Interviewer: What is the target, and where does the binder sit on it?

Designer: It is the nickel-type superoxide dismutase maturation protease from Streptomyces. The site is largely hydrophobic, spanning several strands, a helical stretch and nearby loops, with some arginines among them. Every structure and every verdict on binding here is computed, not measured.

Interviewer: The target sequence is: MGEQGRETRAPFGIAEVTGRSMYPTLRHGDQLLVHHGAELRPGDVAVLRHPLQQDLLIVKRLAEHRAGGWWVLGDNPDGEVVDSRAFGPVPDELVLARVRARYRPMLPGRRRTPLYVASWAVSALRPVSTDRSVSRRLRAR

The starting design, a 63-residue minibinder, is: MEIFYDEEFWRQIYATALAAIDFVKYLLDDLPDKLSEEEKEEIRERLKFYQDIADEYRENNVQ

This is the structural model for those sequences.
């Protein structure tokens, strides 16, 4: 077990999105590349344990850090999202990993040209960006 | 949802990142006159994203 570069065989964890709380940023069936131990900042998307059902993992956007932990929000503008507005702040130890990217696996089309495959790849694998505006929207809410 | 680790999945991610790098370089190298400076910068940022993923895979799997 040498110390040349990273020691794991996989540099990131995998989580599959269920539900609609992060729509349109994430969709049901998206596979997330998640990074354990990453520095967390307001606006990041993270996988966390639900504070009232800690065997349940959920994905939310970190809006701001408060006493007692992270205030987290779903991205979905519809009124069905259950997040910190319902369960309060999430203690830091329950925020497990930062979401870095989403992979949206789709069957390749019938075309197999190198350019088509390359263009499909950009569509399939995308960053999940920090959204610093969520704190401003929280205060307006 | 569960967090899990799967070598086959991230090999697939590495291959996808390499293909995405090819496409993004094609846009910058072969079609630059069709892009605004803002679009070029966005594409360069996306190129960095894919390059970082590929580098991380290689760092954990070199040899």
């Amino acid at each position: 077990m040498g110390e040349q570069g990273r020691e794991t065989r996989a540099p990131f964890g995998i989580a599959e999105v269920t539900g609609r709380s992060m729509y349109p940023t994430l969709r049901h069936g998206d596979q997330l590349l998640v990074h354990h131990g990453a520095e967390l900042r307001p606006g990041d998307v993270a996988v966390l344990r639900h504070p009232l059902q800690q065997d349940l993992l959920i994905v939310k956007r970190l809006a701001e850090h408060r006493a007692g932990g992270w205030w987290v929000l779903g991205d979905n503008p519809d009124g069905e999202v259950v997040d910190s507005r319902a369960f309060g702040p999430v203690p830091d130890e329950l925020v497990l990993a930062r979401v870095r990217a989403r992979y949206r696996p789709m069957l390749p089309g019938r075309r197999r040209t190198p350019l088509y495959v390359a263009s499909w790849a950009v569509s399939a694998l995308r960053p999940v960006s920090t959204d610093r505006s969520v704190s401003r929207r929280l205060r307006a809410r | 949802m569960e967090i899990f680790y799967d070598e086959e999945f991230w090999r697939q991610i590495y291959a996808t990142a390499l293909a995405a790098i090819d496409f993004v370089k094609y846009l910058l190298d072969d079609l630059p006159d069709k892009l605004s400076e803002e679009e070029k910068e966005e594409i360069r940022e996306r190129l960095k994203f894919y390059q970082d993923i590929a580098d991380e895979y290689r760092e954990n799997n070199v040899q």

How does it fare with Y to H at position 5 and A to I at position 19?

Designer: The variant ranks lower than the start. In the binder's opening loop, Y5 lies against target F12 and G13 and hydrogen-bonds to H36, whereas the shorter histidine hardly reaches the target. Binder I19, in helix 1, gains packing with target V117, A118 and A121, but that seems not to compensate.

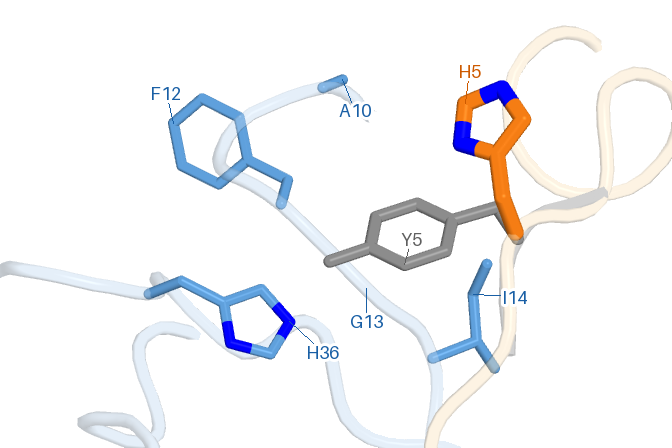
Y to H at position 5, with the old side chain gray, the new one orange, and target residues including F12, G13 and H36 blue. Each close-up shows one of several predicted models, with close polar atoms joined by dashes; the description keeps to bonds found in a majority of the models.

Interviewer: What about I to A at position 3 and E to A at position 59?

Designer: That also ranks lower. Binder I3 nestles among target G13, V34, H36, V47, L57 and L96, and alanine keeps none of those contacts. Binder E59 only grazes the target, so the emptied hydrophobic patch is the likelier cause.

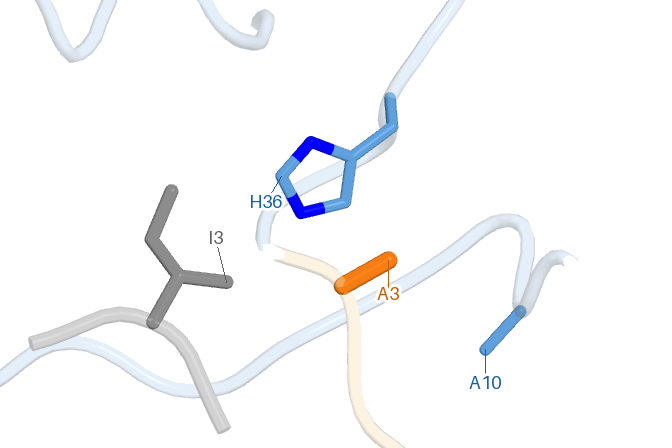
I to A at position 3 near target A10 and H36, with the old binder laid onto the new pose.

Interviewer: And E to N at position 2, Y to A at position 50 and N to E at position 60?

Designer: It ranks far lower, with no reliable placement on the target. Binder E2 and N60 have only glancing contacts, but Y50, in helix 2, rests on target V122 and L125 and hydrogen-bonds to their backbone. Alanine lacks both ring and hydroxyl, making that substitution the main suspect.

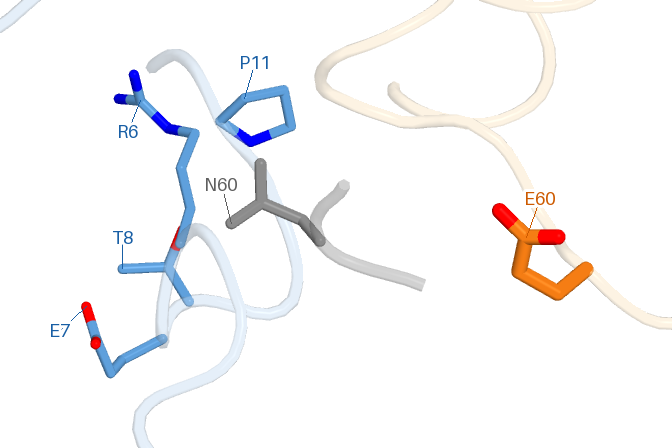
N to E at position 60 near target R6 and P11, with the variant laid onto the earlier pose.

Interviewer: What comes of D to Q at position 6 with T to W at position 16?

Designer: A far lower rank, and the prediction cannot settle on a complex. Binder T16 sits against target A121 and L125, where a tryptophan may simply not fit. Binder D6 only brushes target I14, though its substitution could contribute.

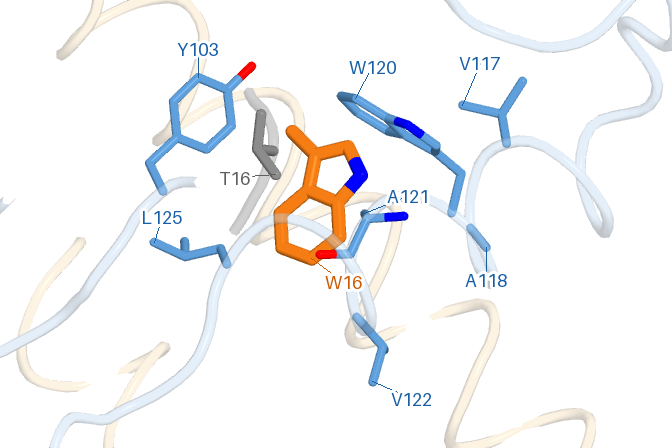
T to W at position 16 near target Y103, A121 and L125, with the variant laid onto the earlier pose.

Interviewer: Take F to A at position 4, A to I at position 19 and Y to A at position 50.

Designer: This ranks far lower too, without a trustworthy pose. Besides binder Y50, it gives up the F4 ring that covers target I14. Stripping aromatics from separate parts of the interface probably leaves too little packing.

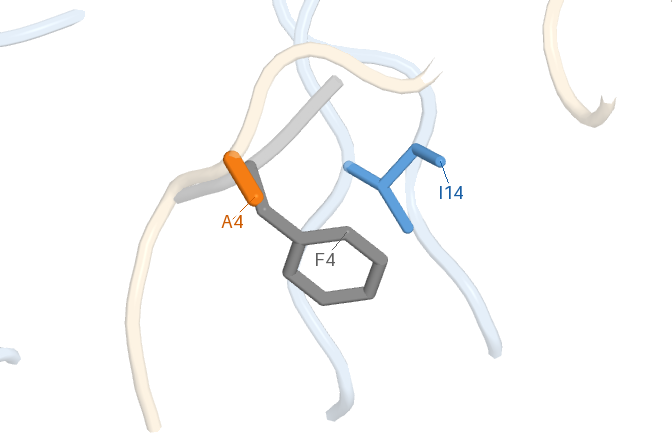
F to A at position 4 beside target I14.

Interviewer: How about E to N at position 2, W to F at position 10 and V to L at position 24?

Designer: It ranks about level, so the start remains the current lead. Binder F10 keeps target F12 and trades P11 for G13, I14 and L33. Binder L24 reaches target V122, while binder N2 stays marginal and Q12 loses target Y103. The gains and losses may cancel.

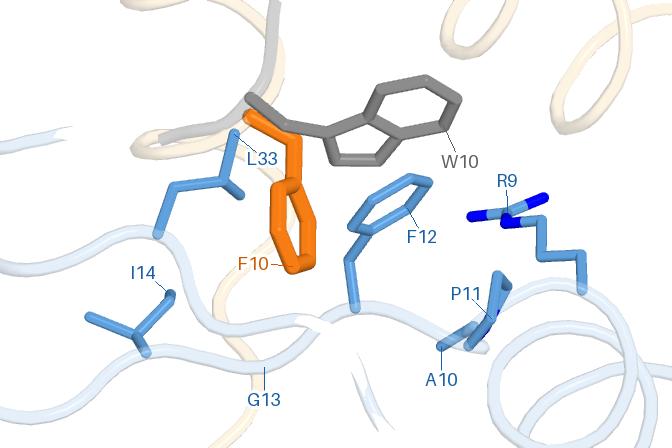
W to F at position 10 among target P11, F12, G13, I14 and L33.

Interviewer: And E to K at position 7 with E to W at position 59?

Designer: The rank is essentially unchanged, and neither is kept. Binder position 7 has no stable contact with either charge, and W59 finds none. Binder N60 picks up target A10, with no evident benefit.

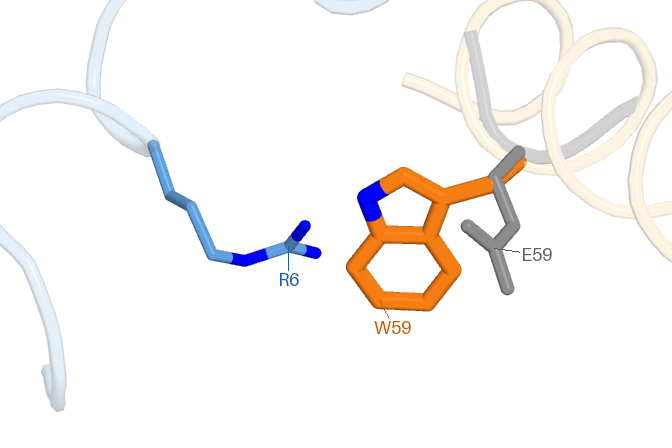
E to W at position 59, shown with target R6.

Interviewer: What happens with E to N at position 2, F to A at position 9 and N to E at position 60?

Designer: The variant ranks higher and becomes the current lead, carrying all three forward. Binder F9, in helix 1, contacts target F12, I14, Q31, L33 and Y103, and alanine retains only I14. Yet binder D6 now meets target I14, binder W10 meets target L33, and binder T16 meets target Y103, so removing the ring may let its neighbours settle closer. Binder E60 also gains packing with target P11 and F12, while binder N2 remains peripheral. No substitution can take the credit alone.

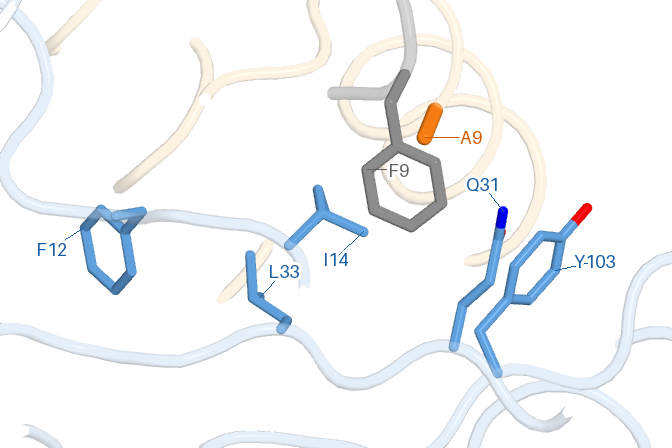
F to A at position 9 among target F12, I14, Q31, L33 and Y103.

Interviewer: From there, what about E to F at position 42, Y to E at position 50 and E to L at position 60?

Designer: It ranks far lower than the current lead and has no dependable pose. Glutamate at binder position 50 cannot donate tyrosine's hydrogen bond, and would put a charge beside hydrophobic target V122 and L125. That is a plausible cause, as is replacing binder E60. Binder E42 has no lasting contact to lose.

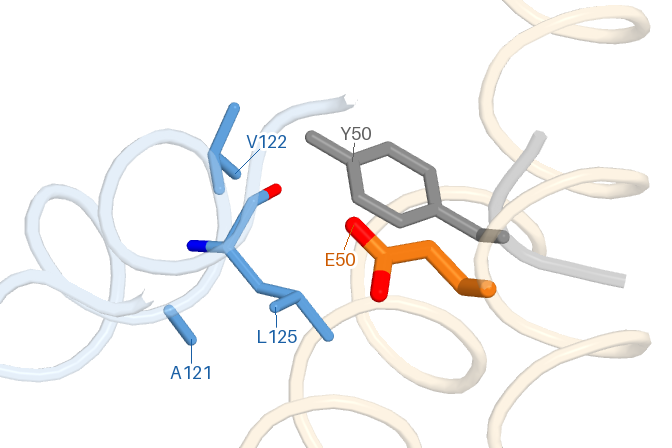
Y to E at position 50 beside target A121, V122 and L125.

Interviewer: And K to Y at position 34, E to Q at position 42 and R to D at position 46?

Designer: Together they rank lower. Binder R46, in helix 2, lies on target P127 but near the like charge of R126. Aspartate gives up that packing for a salt bridge, and binder Y50 also hydrogen-bonds to target R126. Binder I13 loses target L33, and binder positions 34 and 42 stay off the interface. These contacts don't readily explain the drop.

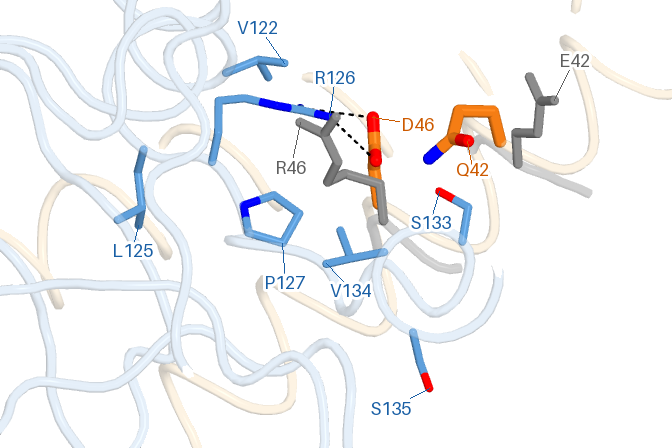
R to D at position 46 and E to Q at position 42, with target L125, R126 and P127.

Interviewer: How does W to F at position 10 do with D to E at position 52?

Designer: It ranks lower. The longer binder E52 forms a salt bridge with target R100, and binder F10 adds target G13 and I14. However, binder D6 and A9 lose target I14, and binder I13 loses target L33. The phenylalanine may just redistribute packing, which also fits its earlier level result.

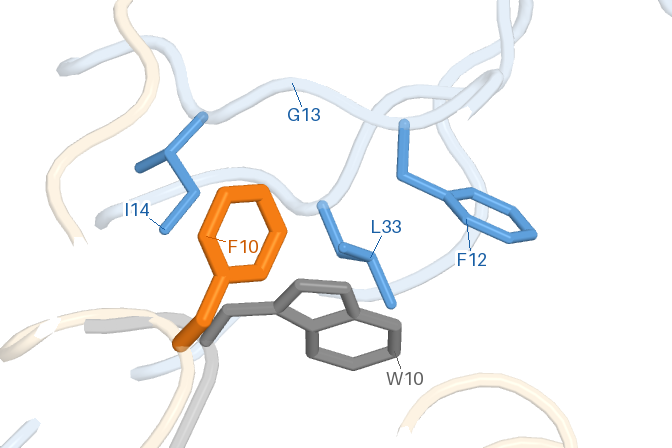
W to F at position 10 with target F12, G13, I14 and L33.

Interviewer: Consider F to D at position 4, A to I at position 19 and L to A at position 31.

Designer: That ranks below the current lead. Binder D4 keeps the backbone hydrogen bond to target I14 but loses the packing, and a carboxylate is a poor partner for isoleucine. Binder W10 and E60 also lose target F12, while binder position 31 remains out of contact. Binder I19 again reaches the target helix, yet every variant carrying it has ranked lower, so it may not be harmless.

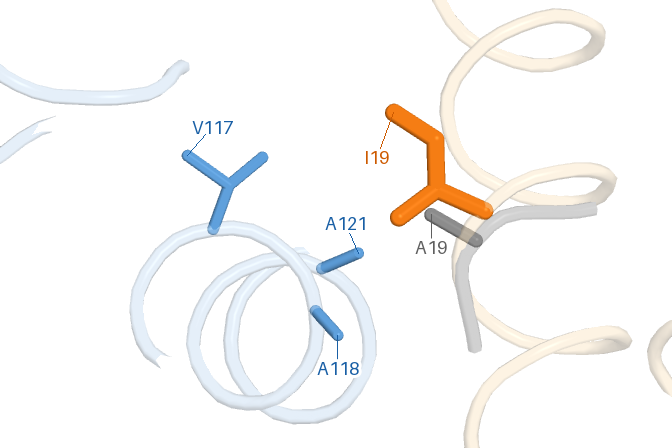
A to I at position 19 beside target V117, A118 and A121.

Interviewer: What of F to A at position 4, F to Y at position 23 and Y to A at position 50?

Designer: The rank is far lower, and no convincing complex emerges. Binder F4 and Y50 are again removed together. Binder F23 lies along target L115, A118, S119 and V122, where an added hydroxyl might be awkward to bury, but its effect cannot be separated here.

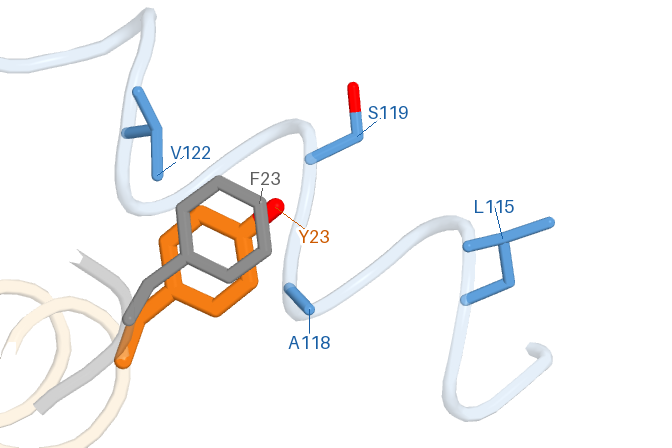
F to Y at position 23 with target L115, A118, S119 and V122.

Interviewer: And Y to I at position 26 with E to L at position 60?

Designer: This pair ranks far lower. Binder Y26 leans on target L115, which isoleucine scarcely reaches. At binder position 60, leucine contacts target T8 instead of P11 and F12. Loosening either region could matter.

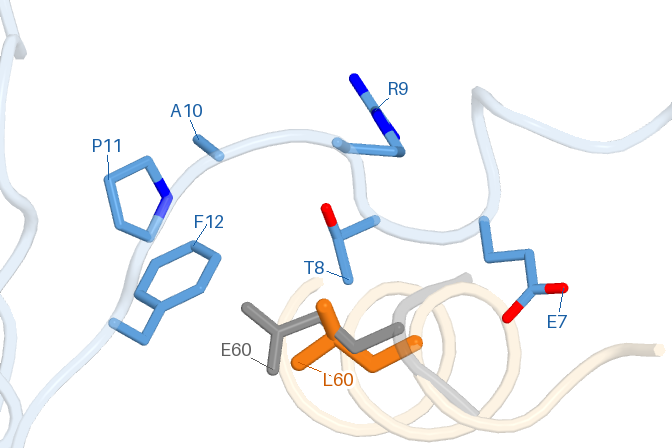
E to L at position 60 near target T8, P11 and F12.

Interviewer: How about I to R at position 3, F to Y at position 4 and D to N at position 6?

Designer: It ranks far lower. Binder R3 loses the patch that isoleucine fills, and binder M1 comes away from target V47, L57 and V59. Binder Y4 shifts to target V34 and loses the backbone hydrogen bond, although binder N6 still touches target I14. A charge unsuited to that hydrophobic patch probably dislodges the loop.

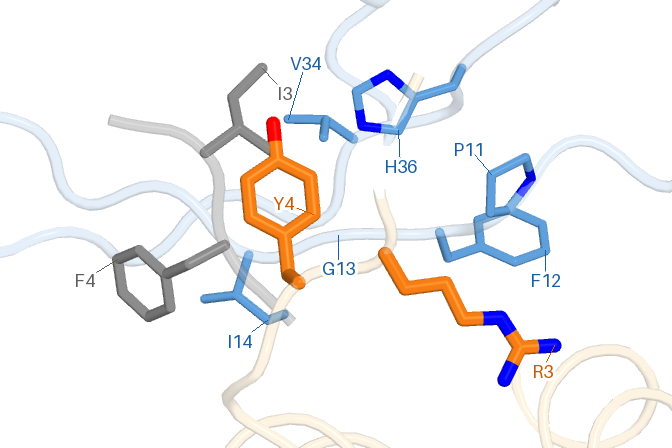
I to R at position 3 and F to Y at position 4 near target I14, V34 and H36, with the old binder laid onto the new pose.

Interviewer: What follows from Q to I at position 12, V to F at position 24 and E to Q at position 42?

Designer: Another far lower rank. Binder I12 keeps target Y103, binder F24 gains target V122, and binder Q42 stays clear. But binder T16 loses target Y103, binder A20 loses target A121, and binder D6 loses target I14. The bulky ring may prop helix 1 away from the surface.

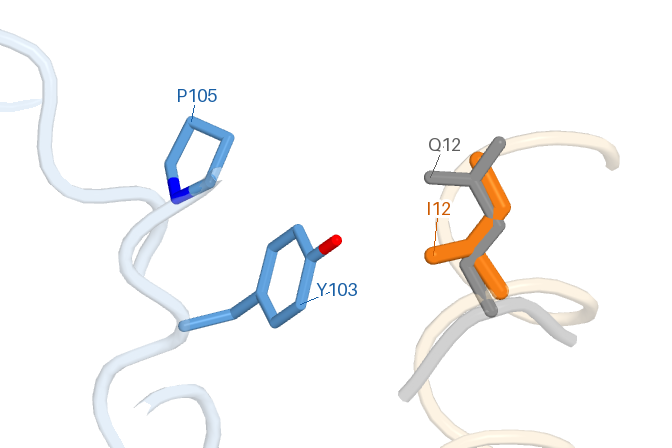
Q to I at position 12 with target Y103 and P105.

Interviewer: And V to L at position 24 with R to D at position 46?

Designer: This ranks higher, and both enter the current lead. Binder L24 settles against target V122, which valine only skims. Binder D46 replaces a likely repulsion with a salt bridge to target R126. Binder Y50 gains a hydrogen bond to that arginine, though it loses packing with target V122. Each substitution has appeared before without a gain, so either they work together or their earlier companions masked a benefit.

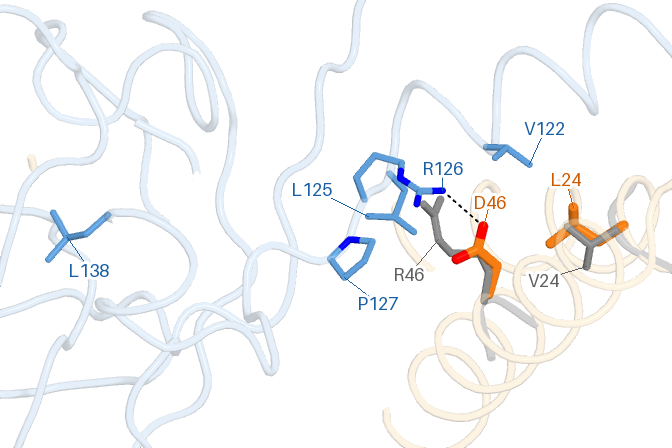
R to D at position 46 and V to L at position 24, with target V122, R126 and P127.

Interviewer: What about F to W at position 4 with A to L at position 17?

Designer: It ranks far lower. Binder W4 preserves the contacts with target I14, and binder L17 gains target L125. Meanwhile binder I3 loses target V34, and binder D6 and A9 lose target I14. Crowding is possible, but the contacts don't clearly account for so large a fall.

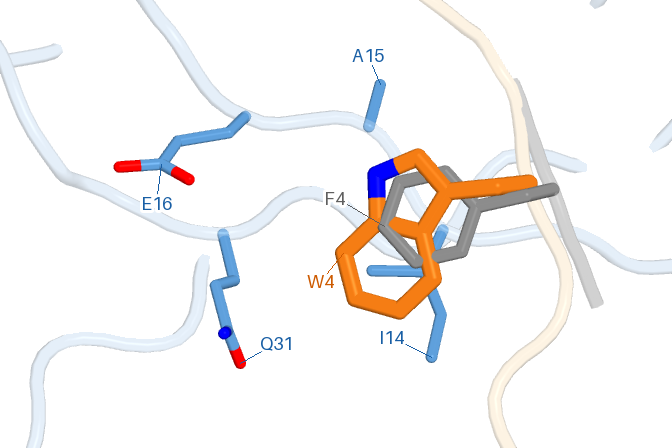
F to W at position 4 near target I14, A15, E16 and Q31.

Interviewer: Which design is best overall?

Designer: The one with E to N at position 2, F to A at position 9, V to L at position 24, R to D at position 46 and N to E at position 60. It ranks higher than the start, and its interface is confidently predicted.

Its sequence is: MNIFYDEEAWRQIYATALAAIDFLKYLLDDLPDKLSEEEKEEIREDLKFYQDIADEYREENVQ

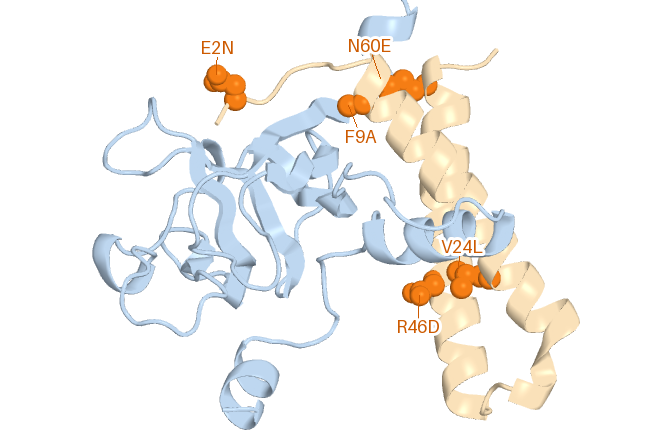
The whole final complex, with the target pale blue, the binder pale orange and side chains that differ from the start as orange spheres.

Interviewer: So what does this target want from a binder?

Designer: The predictions favor a hydrophobic opening loop, with binder M1 and I3 on the patch around target V47, and binder F4 packed and backbone-bonded to target I14. Along helix 1, they favor binder W10 and I13 on the target strands, compact residues at 9, 16, 17 and 20, and binder F23, L24 and Y26 against the target helix. In helix 2, they favor binder aromatics F49 and Y50 near target L125, acidic binder D46 and E56 opposite target R126 and R100, and glutamate at binder position 60.

Because the substitutions come in groups, single-position preferences are inferences. Still, the predictions argue against shrinking or charging binder positions 3, 4 and 50, and against adding large side chains where helix 1 already lies close to the target.